# Antibody replacements against a Campylobacter acyl carrier protein

The target is an acyl carrier protein from uncultured Campylobacter sp.: MKVKVEDILELIKETGVLVDVNTLKSDKILSDQGIDSLDIANIFLNIQEKYDVVIPIEKTQELNSIDKILDYIN

The starting antibody Fv, numbered sequentially along each chain, is: VH: QVQLVQSGAEVKKPGSSVKVSCKASGYSLNELVIHWVRQAPGQGLEWMGVILPLFDGTDYNQRFKGRVTITADESTSTAYMELSSLRSEDTAVYYCAREIFLKPYIDYWGQGTLVTVSS VL: DIVMTQTPLSLSVTPGQPASISCRSSRSFSSFLDLRRLHWYLQKPGQSPQLLIYKVSKRFIGVPDRFSGSGSGTDFTLKISRVEAEDVGVYYCSQSLKLPVTFGQGTKLEIK

Folding the sequences together gives this model.
């Protein structure tokens, strides 16, 4: 029921980013950790599809860390 | 109605550049992902690159070796694709194609722009 | 790059008969999320490509229900239950799983 940090890390890994997901910190900005803007868009897409949620376009700049994404979807 | 309207056909000499425009209607460019795909005469579809204006994101097919530049002007709702160092093999119809942000499929294509490269 | 391989490359069909087009991927679409990245386009003579099927099996708006898509793993199929004259053109499968986006070679459908 409640989505956890490790669930988002696995989703990011499935998205196919170049960064080793084991190095990602959940409270840090994703783009500061080597995840580019196209990958971030794909992460949002995959979150919508996997968790059946809608991410409004105006929220996409705000939801810039794993922790913030988790706060939105939980 | 959703429309992608491209600039007109062009005839270019080898070594020059071409810049094709793609004007979107019905949506802000920040709501879209714009792909560029070309089709040489009698050939299939070849993806050239993409722009995600909201995040200033671009990516290019490495087969073009840095000859492609894709840009967007939100104020005119227009995307551009520039192909430099033109060769005769670049003779093709160039399409822009639209994906709505966070919907992972191209749903509409522009009418195409014929670029002919001949000496 | 992910290679998409279509068979046949050409087919000629009597009106009212079924048609089937295969698309094989060099990479497996193994997850639910992967399958949302496989699409089909139709390019009618003299026209731009148009979306036909997205996410393996979903028909785009206005696409008749005689078109269906299916598949998983590396093997995907587009079926037309009863071919009509308006179905003439070149069919492309496409993947958006990994950049660059790639297309199959195309399957030219003709009326016999």
């Amino acid at each position: 029921m409640k989505v956890k940090v490790e669930d988002i890390l696995e989703l990011i890994k499935e998205t196919g980013v170049l960064v080793d997901v084991n190095t990602l910190k959940s409270d840090k900005i994703l783009s500061d950790q080597g995840i580019d803007s196209l990958d971030i868009a794909n992460i949002f897409l995959n979150i919508q599809e996997k968790y059946d949620v809608v991410i409004p376009i105006e929220k996409t700049q705000e939801l810039n860390s794993i922790d913030k994404i988790l706060d939105y979807i939980n | 109605q959703v429309q992608l309207v491209q600039s007109g056909a062009e005839v270019k000499k080898p070594g020059s550049s071409v810049k094709v425009s793609c004007k979107a209607s019905g949506y802000s460019l920040n709501e879209l992902v714009i792909h560029w795909v070309r089709q040489a005469p009698g050939q299939g579809l070849e993806w050239m690159g993409v722009i995600l204006p909201l995040f200033d994101g671009t990516d290019y097919n490495q087969r073009f070796k840095g000859r492609v530049t894709i840009t967007a002007d939100e104020s005119t709702s227009t995307a551009y694709m520039e192909l430099s160092s033109l060769r005769s093999e670049d003779t093709a119809v160039y399409y822009c194609a639209r994906e709505i942000f966070l919907k992972p499929y191209i749903d509409y294509w522009g009418q195409g722009t014929l670029v002919t490269v001949s000496s | 790059d992910i290679v998409m391989t279509q068979t046949p490359l050409s087919l000629s069909v009597t009106p009212g008969q079924p048609a089937s087009i295969s698309c094989r991927s060099s990479r497996s679409f193994s997850s639910f999320l992967d399958l949302r990245r496989l699409h089909w386009y139709l390019q009618k003579p003299g026209q731009s490509p148009q979306l036909l099927i997205y996410k393996v099996s979903k028909r785009f708006i206005g696409v008749p229900d005689r078109f269906s898509g299916s598949g998983s793993g590396t093997d995907f199929t587009l079926k037309i239950s009863r071919v009509e004259a308006e179905d003439v053109g070149v069919y492309y499968c496409s993947q958006s799983l990994k950049l660059p986006v790639t297309f199959g070679q195309g399957t030219k459908l003709e009326i016999k």

All structures here are predictions, and each verdict on binding is computed from them rather than measured.

## 1. What does heavy E31D do?

Heavy E31D scores level with the starting design, which remains the incumbent. Aspartate keeps the charge of this CDR-H1 residue and, though one carbon shorter, still rests against target I57. Nearby, heavy L54 trades target I57 for Q61, and heavy F55 gains a backbone hydrogen bond to target S37, with no apparent net benefit.

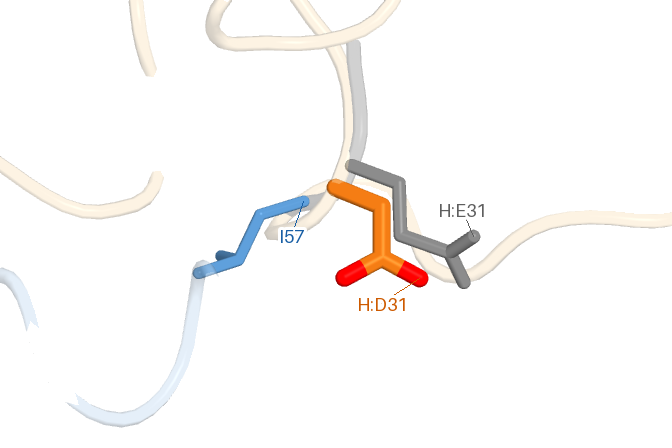
Heavy E31D beside target I57, with the old side chain in gray, the new one in orange and the target in blue. Here and below, any dashes link polar atoms that lie close in one sampled model; only those that persist from model to model count as bonds in the text.

## 2. How does heavy L52T/F101T fare with light F32L/R37I?

The combination scores far below the incumbent and is dropped. Before the change, heavy L52 lies against target L38, heavy F101 covers target A41, I57 and T60, light F32 grazes target E49, and light R37 hydrogen-bonds to target N46. The variant cannot be placed reliably on the target. Shrinking two hydrophobic residues while removing a hydrogen-bond donor may cost too much, but no single replacement can be blamed.

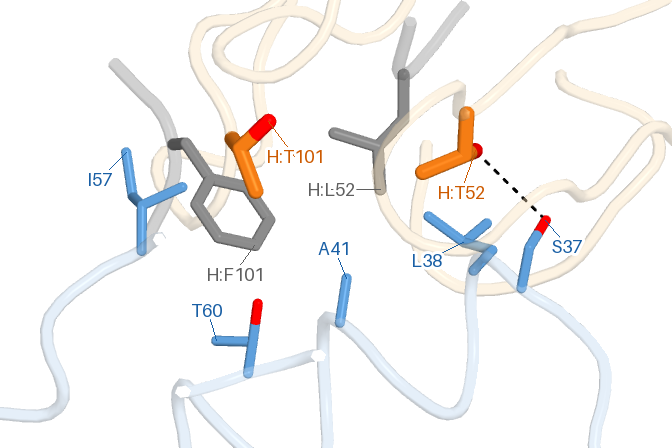
Heavy F101T and L52T with target S37, L38, A41, I57 and T60.

## 3. What about heavy D56N/G57E/P104S with light L33S?

Predicted affinity falls sharply, and the incumbent stays. Heavy D56 and G57 originally skim the target around S37, while heavy P104 meets target L45 and light L33 meets target N46. The model finds no dependable binding arrangement for the variant. Replacing glycine and proline could reshape two loops, and the serines offer less nonpolar surface, though these effects cannot be separated.

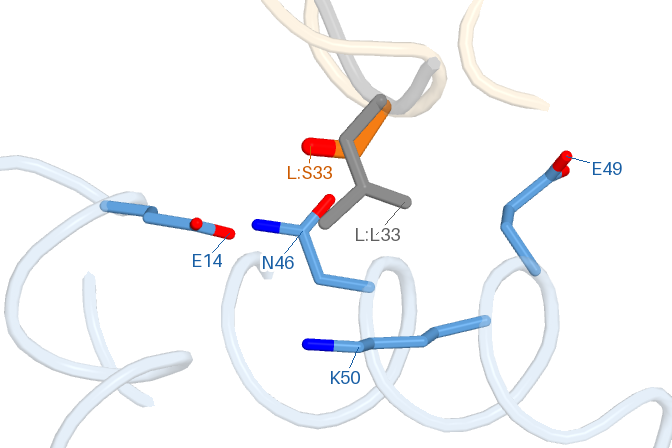
Light L33S, laid onto the earlier design's pose, with target E14, N46, E49 and K50.

## 4. What happens with heavy F101S?

Heavy F101S underperforms in silico and is set aside. In CDR-H3, phenylalanine spans target A41, I57 and T60, whereas serine only brushes I57. Heavy F55 also loses touch with target Q61. This largely nonpolar patch seems to want more cover than a small hydroxyl side chain can give.

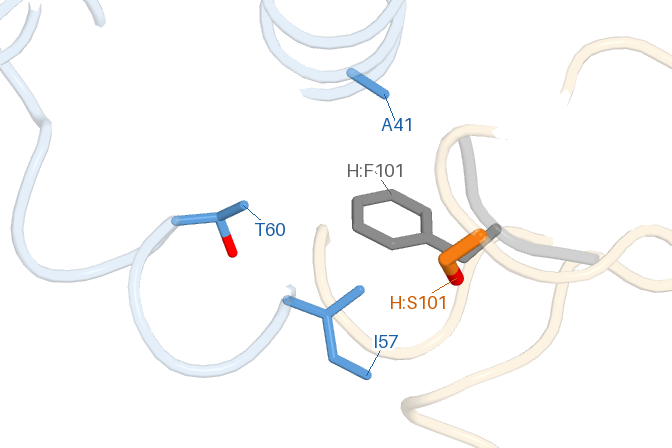
Heavy F101S with target A41, I57 and T60.

## 5. Where does heavy P104Y with light R36N land?

The pair lands below the incumbent in predicted affinity and is not kept. Tyrosine, like proline, sits against target L45. In CDR-L1, asparagine still touches target E49 but makes a hydrogen bond where arginine made a salt bridge. The cost could come from the lost charge pair, from removing proline's constraint on CDR-H3, or from both.

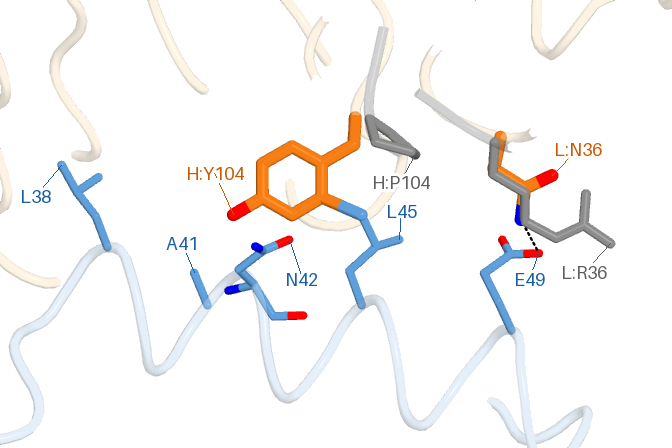
Heavy P104Y and light R36N with target L38, A41, N42, L45 and E49.

## 6. Does light K98R make a difference?

Light K98R scores above the starting design and becomes the incumbent. Lysine at this CDR-L3 position has no lasting contact with the target, but arginine hydrogen-bonds to the backbone of target E14. Both are positive, so the gain probably comes from arginine's longer reach and its flat guanidinium group, which suits backbone carbonyls.

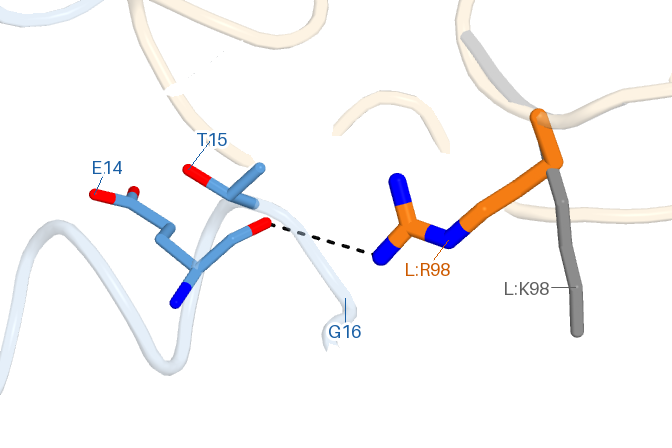
Light K98R with target E14, T15 and G16.

## 7. How does heavy I100L with light S96N compare?

Predicted affinity rises, and both replacements join the incumbent. Neither position, in CDR-H3 and CDR-L3 respectively, holds a steady target contact before or after. Elsewhere, light L33 picks up target E14 and heavy F101 lets go of target A41. An indirect effect on loop shape is possible, but the contacts do not explain the gain.

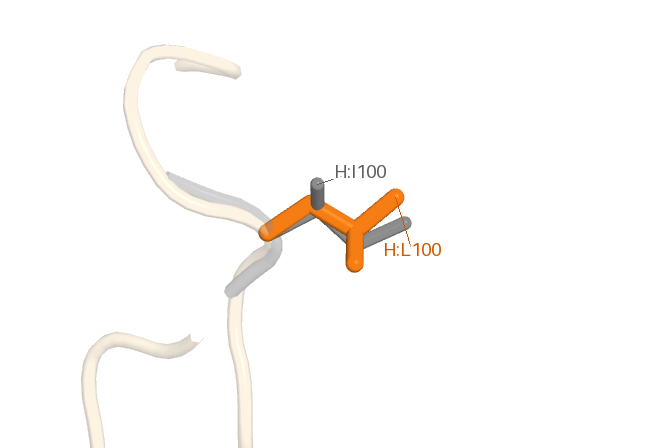
Heavy I100L, with no target residue close enough to be drawn.

## 8. What comes of heavy E31Q/L52M/F55Y with light R98D?

This set underperforms badly in silico and is discarded. Heavy Q31 settles closer against target I57, and heavy M52 adds target A41 to its contact with L38. However, heavy F55 in CDR-H2 had covered target S37, I40, A41, F44 and T60, and tyrosine retains only S37.

Light D98 loses arginine's hydrogen bonds, which in the incumbent reach the backbones of both target E14 and T15. Light S31 and L33 part from E14 too. A hydroxyl on a greasy patch and an acid facing an acidic residue are both plausible culprits, but neither is isolated.

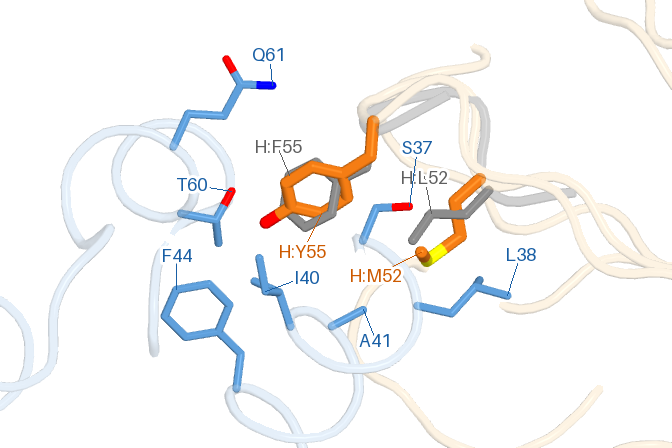
Heavy F55Y and L52M with target S37, L38, I40, A41, F44, T60 and Q61.

## 9. What is the effect of light R98Q?

Light R98Q scores below the incumbent, so arginine stays. The backbone hydrogen bonds to target E14 and T15 disappear, as does the contact between light L33 and target E14. Glutamine can donate hydrogen bonds, but it is shorter and neutral, and apparently cannot hold this site.

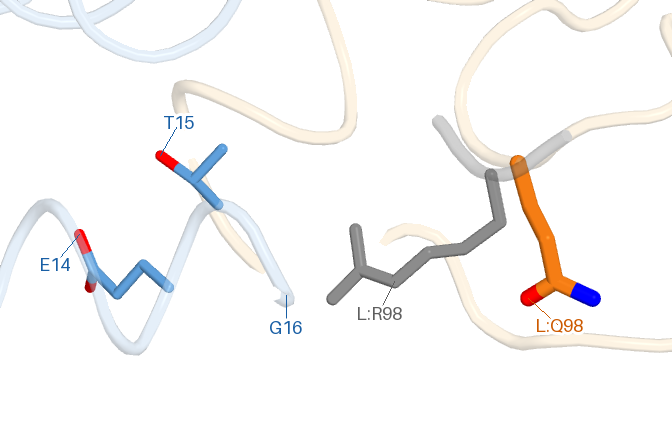
Light R98Q with target E14, T15 and G16.

## 10. How does light F32I fare?

Predicted affinity drops steeply with light F32I, which is rejected. The phenylalanine now lies against target E49, while isoleucine makes no stable contact. Its CDR-L1 neighbours light S31, L33 and D34 all leave target E14, losing a hydrogen bond and a packing contact but also a close pairing of like charges. The ring may position the whole loop in a way that a branched aliphatic side chain cannot.

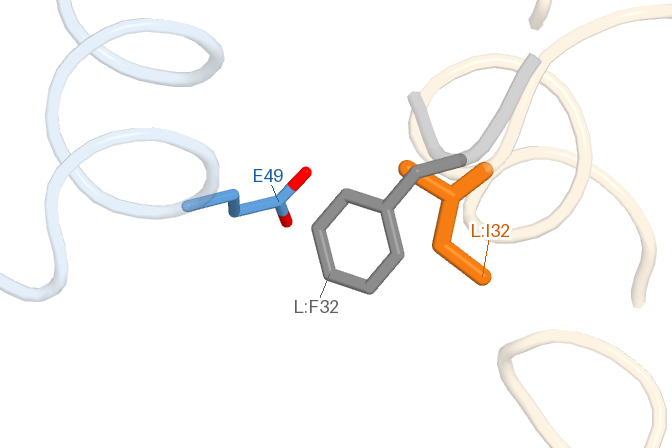
Light F32I with target E49.

## 11. What does light R98H bring?

The light R98H variant underperforms the incumbent in silico and goes no further. Histidine makes neither of arginine's bonds to the backbone of target E14 and T15. Light D34 moves away from the like-charged target E14, but that evidently does not compensate. Being short and mostly neutral, histidine probably shares glutamine's limitations.

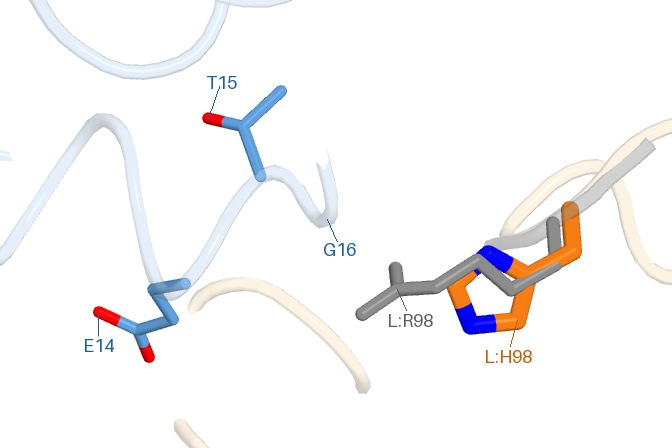
Light R98H with target E14, T15 and G16.

## 12. And heavy P104A together with light R98H?

Together they score far below the incumbent, and neither is adopted. Alanine preserves the contact with target L45. Histidine merely grazes target T15 and G16 in place of arginine's hydrogen bonds, and light L33 loses target K50. The fall exceeds that for light R98H alone, suggesting that heavy P104 contributes something beyond contact, perhaps loop rigidity.

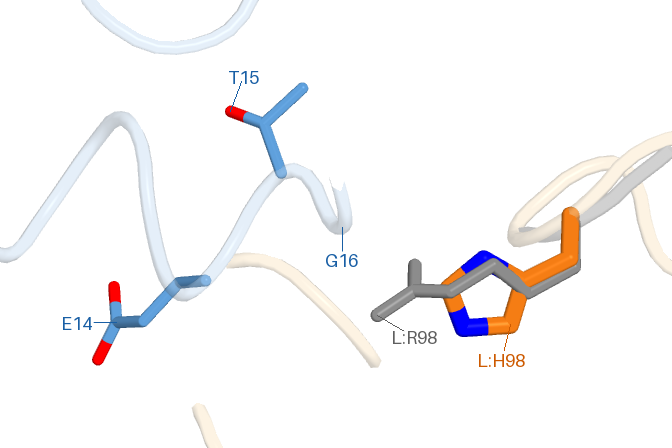
Light R98H, from the paired variant, with target E14, T15 and G16.

## 13. What follows from heavy L52K?

Heavy L52K brings a large fall in predicted affinity, leaving the incumbent unchanged. Lysine still leans on target L38, as leucine does, but nearby heavy F55 loses target I40, F44 and T60. A charge at this hydrophobic spot in CDR-H2 appears to unseat the aromatic neighbour, so one preserved contact can conceal wider damage.

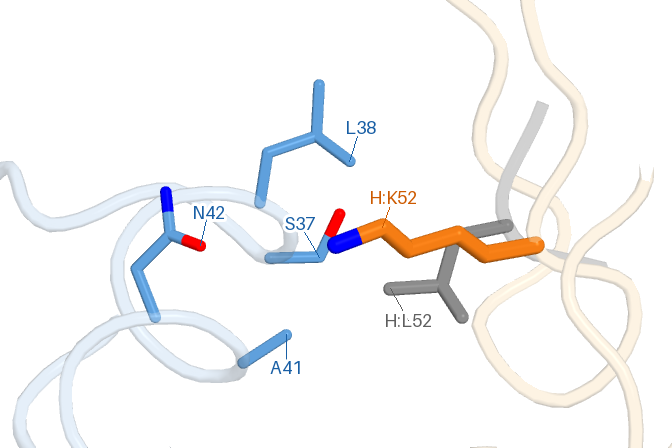
Heavy L52K with target S37, L38, A41 and N42.

## 14. How does heavy N30L/E99Q/K103V do with light R36S?

This variant outperforms the incumbent in silico and takes its place. The heavy replacements sit at the fringe: position 30 still grazes target I57, position 103 still grazes target L45, and Q99 newly brushes L45. Light S36 touches target E49 without arginine's salt bridge, so that bridge is dispensable in this setting.

Elsewhere, heavy V50 gains target L38, heavy L102 gains target I55, and heavy L54 forms a backbone hydrogen bond to target Q61. Heavy F55 gives up target A41, and light L33 gives up target E14. Less charge around the nonpolar patch may help, but the credit belongs to the group.

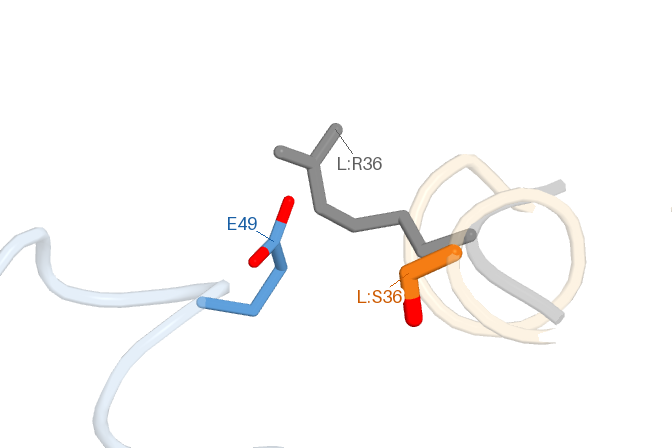
Light R36S with target E49.

## 15. What does light R98H do in this background?

Light R98H again scores below the incumbent and is not retained. Histidine only skims target T15, where arginine bonds to the backbones of E14 and T15. Heavy F101 regains target A41, which apparently cannot offset the loss.

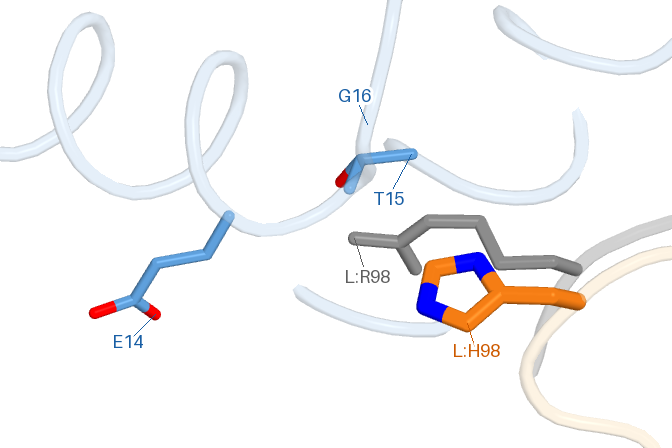
Light R98H in the updated background, with target E14, T15 and G16.

## The best design and what the target wants

The best design comes from step 14 and scores far above the start, with a confidently predicted interface. It carries heavy N30L/E99Q/I100L/K103V and light R36S/S96N/K98R.

Its sequence is: VH: QVQLVQSGAEVKKPGSSVKVSCKASGYSLLELVIHWVRQAPGQGLEWMGVILPLFDGTDYNQRFKGRVTITADESTSTAYMELSSLRSEDTAVYYCARQLFLVPYIDYWGQGTLVTVSS VL: DIVMTQTPLSLSVTPGQPASISCRSSRSFSSFLDLSRLHWYLQKPGQSPQLLIYKVSKRFIGVPDRFSGSGSGTDFTLKISRVEAEDVGVYYCSQNLRLPVTFGQGTKLEIK

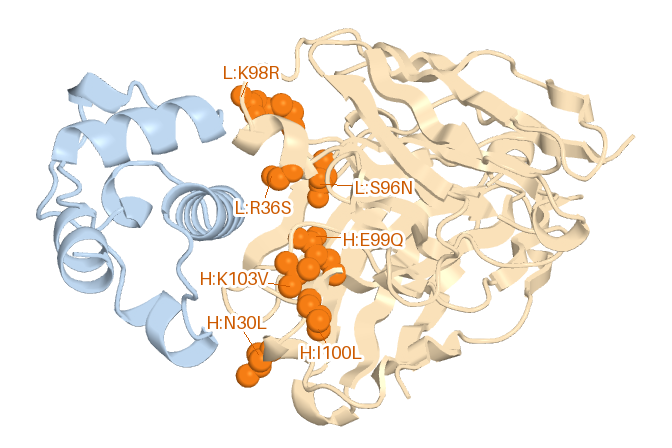
The final complex, with the target in pale blue, the binder in pale orange and side chains that differ from the start as orange spheres.

The predictions favor hydrophobic cover for the target's nonpolar surface: heavy V50 and L52 on L38, heavy F55 on I40, F44 and T60, heavy F101 on I57 and T60, and heavy L102 and P104 on L45. Single replacements support leucine at heavy 52 and phenylalanine at heavy 101, while the case for F55 and P104 rests on combinations.

On the polar side, they favor arginine at light 98 for the backbone of target E14 and T15, and phenylalanine at light 32 against target E49 and K50. The best design also keeps light R37 hydrogen-bonded to target N42 and N46, and light K55 salt-bridged to target E49, though neither is tested alone.

The models argue against lysine at heavy 52, a small polar residue at heavy 101, isoleucine at light 32, and any of the tested substitutes for arginine at light 98.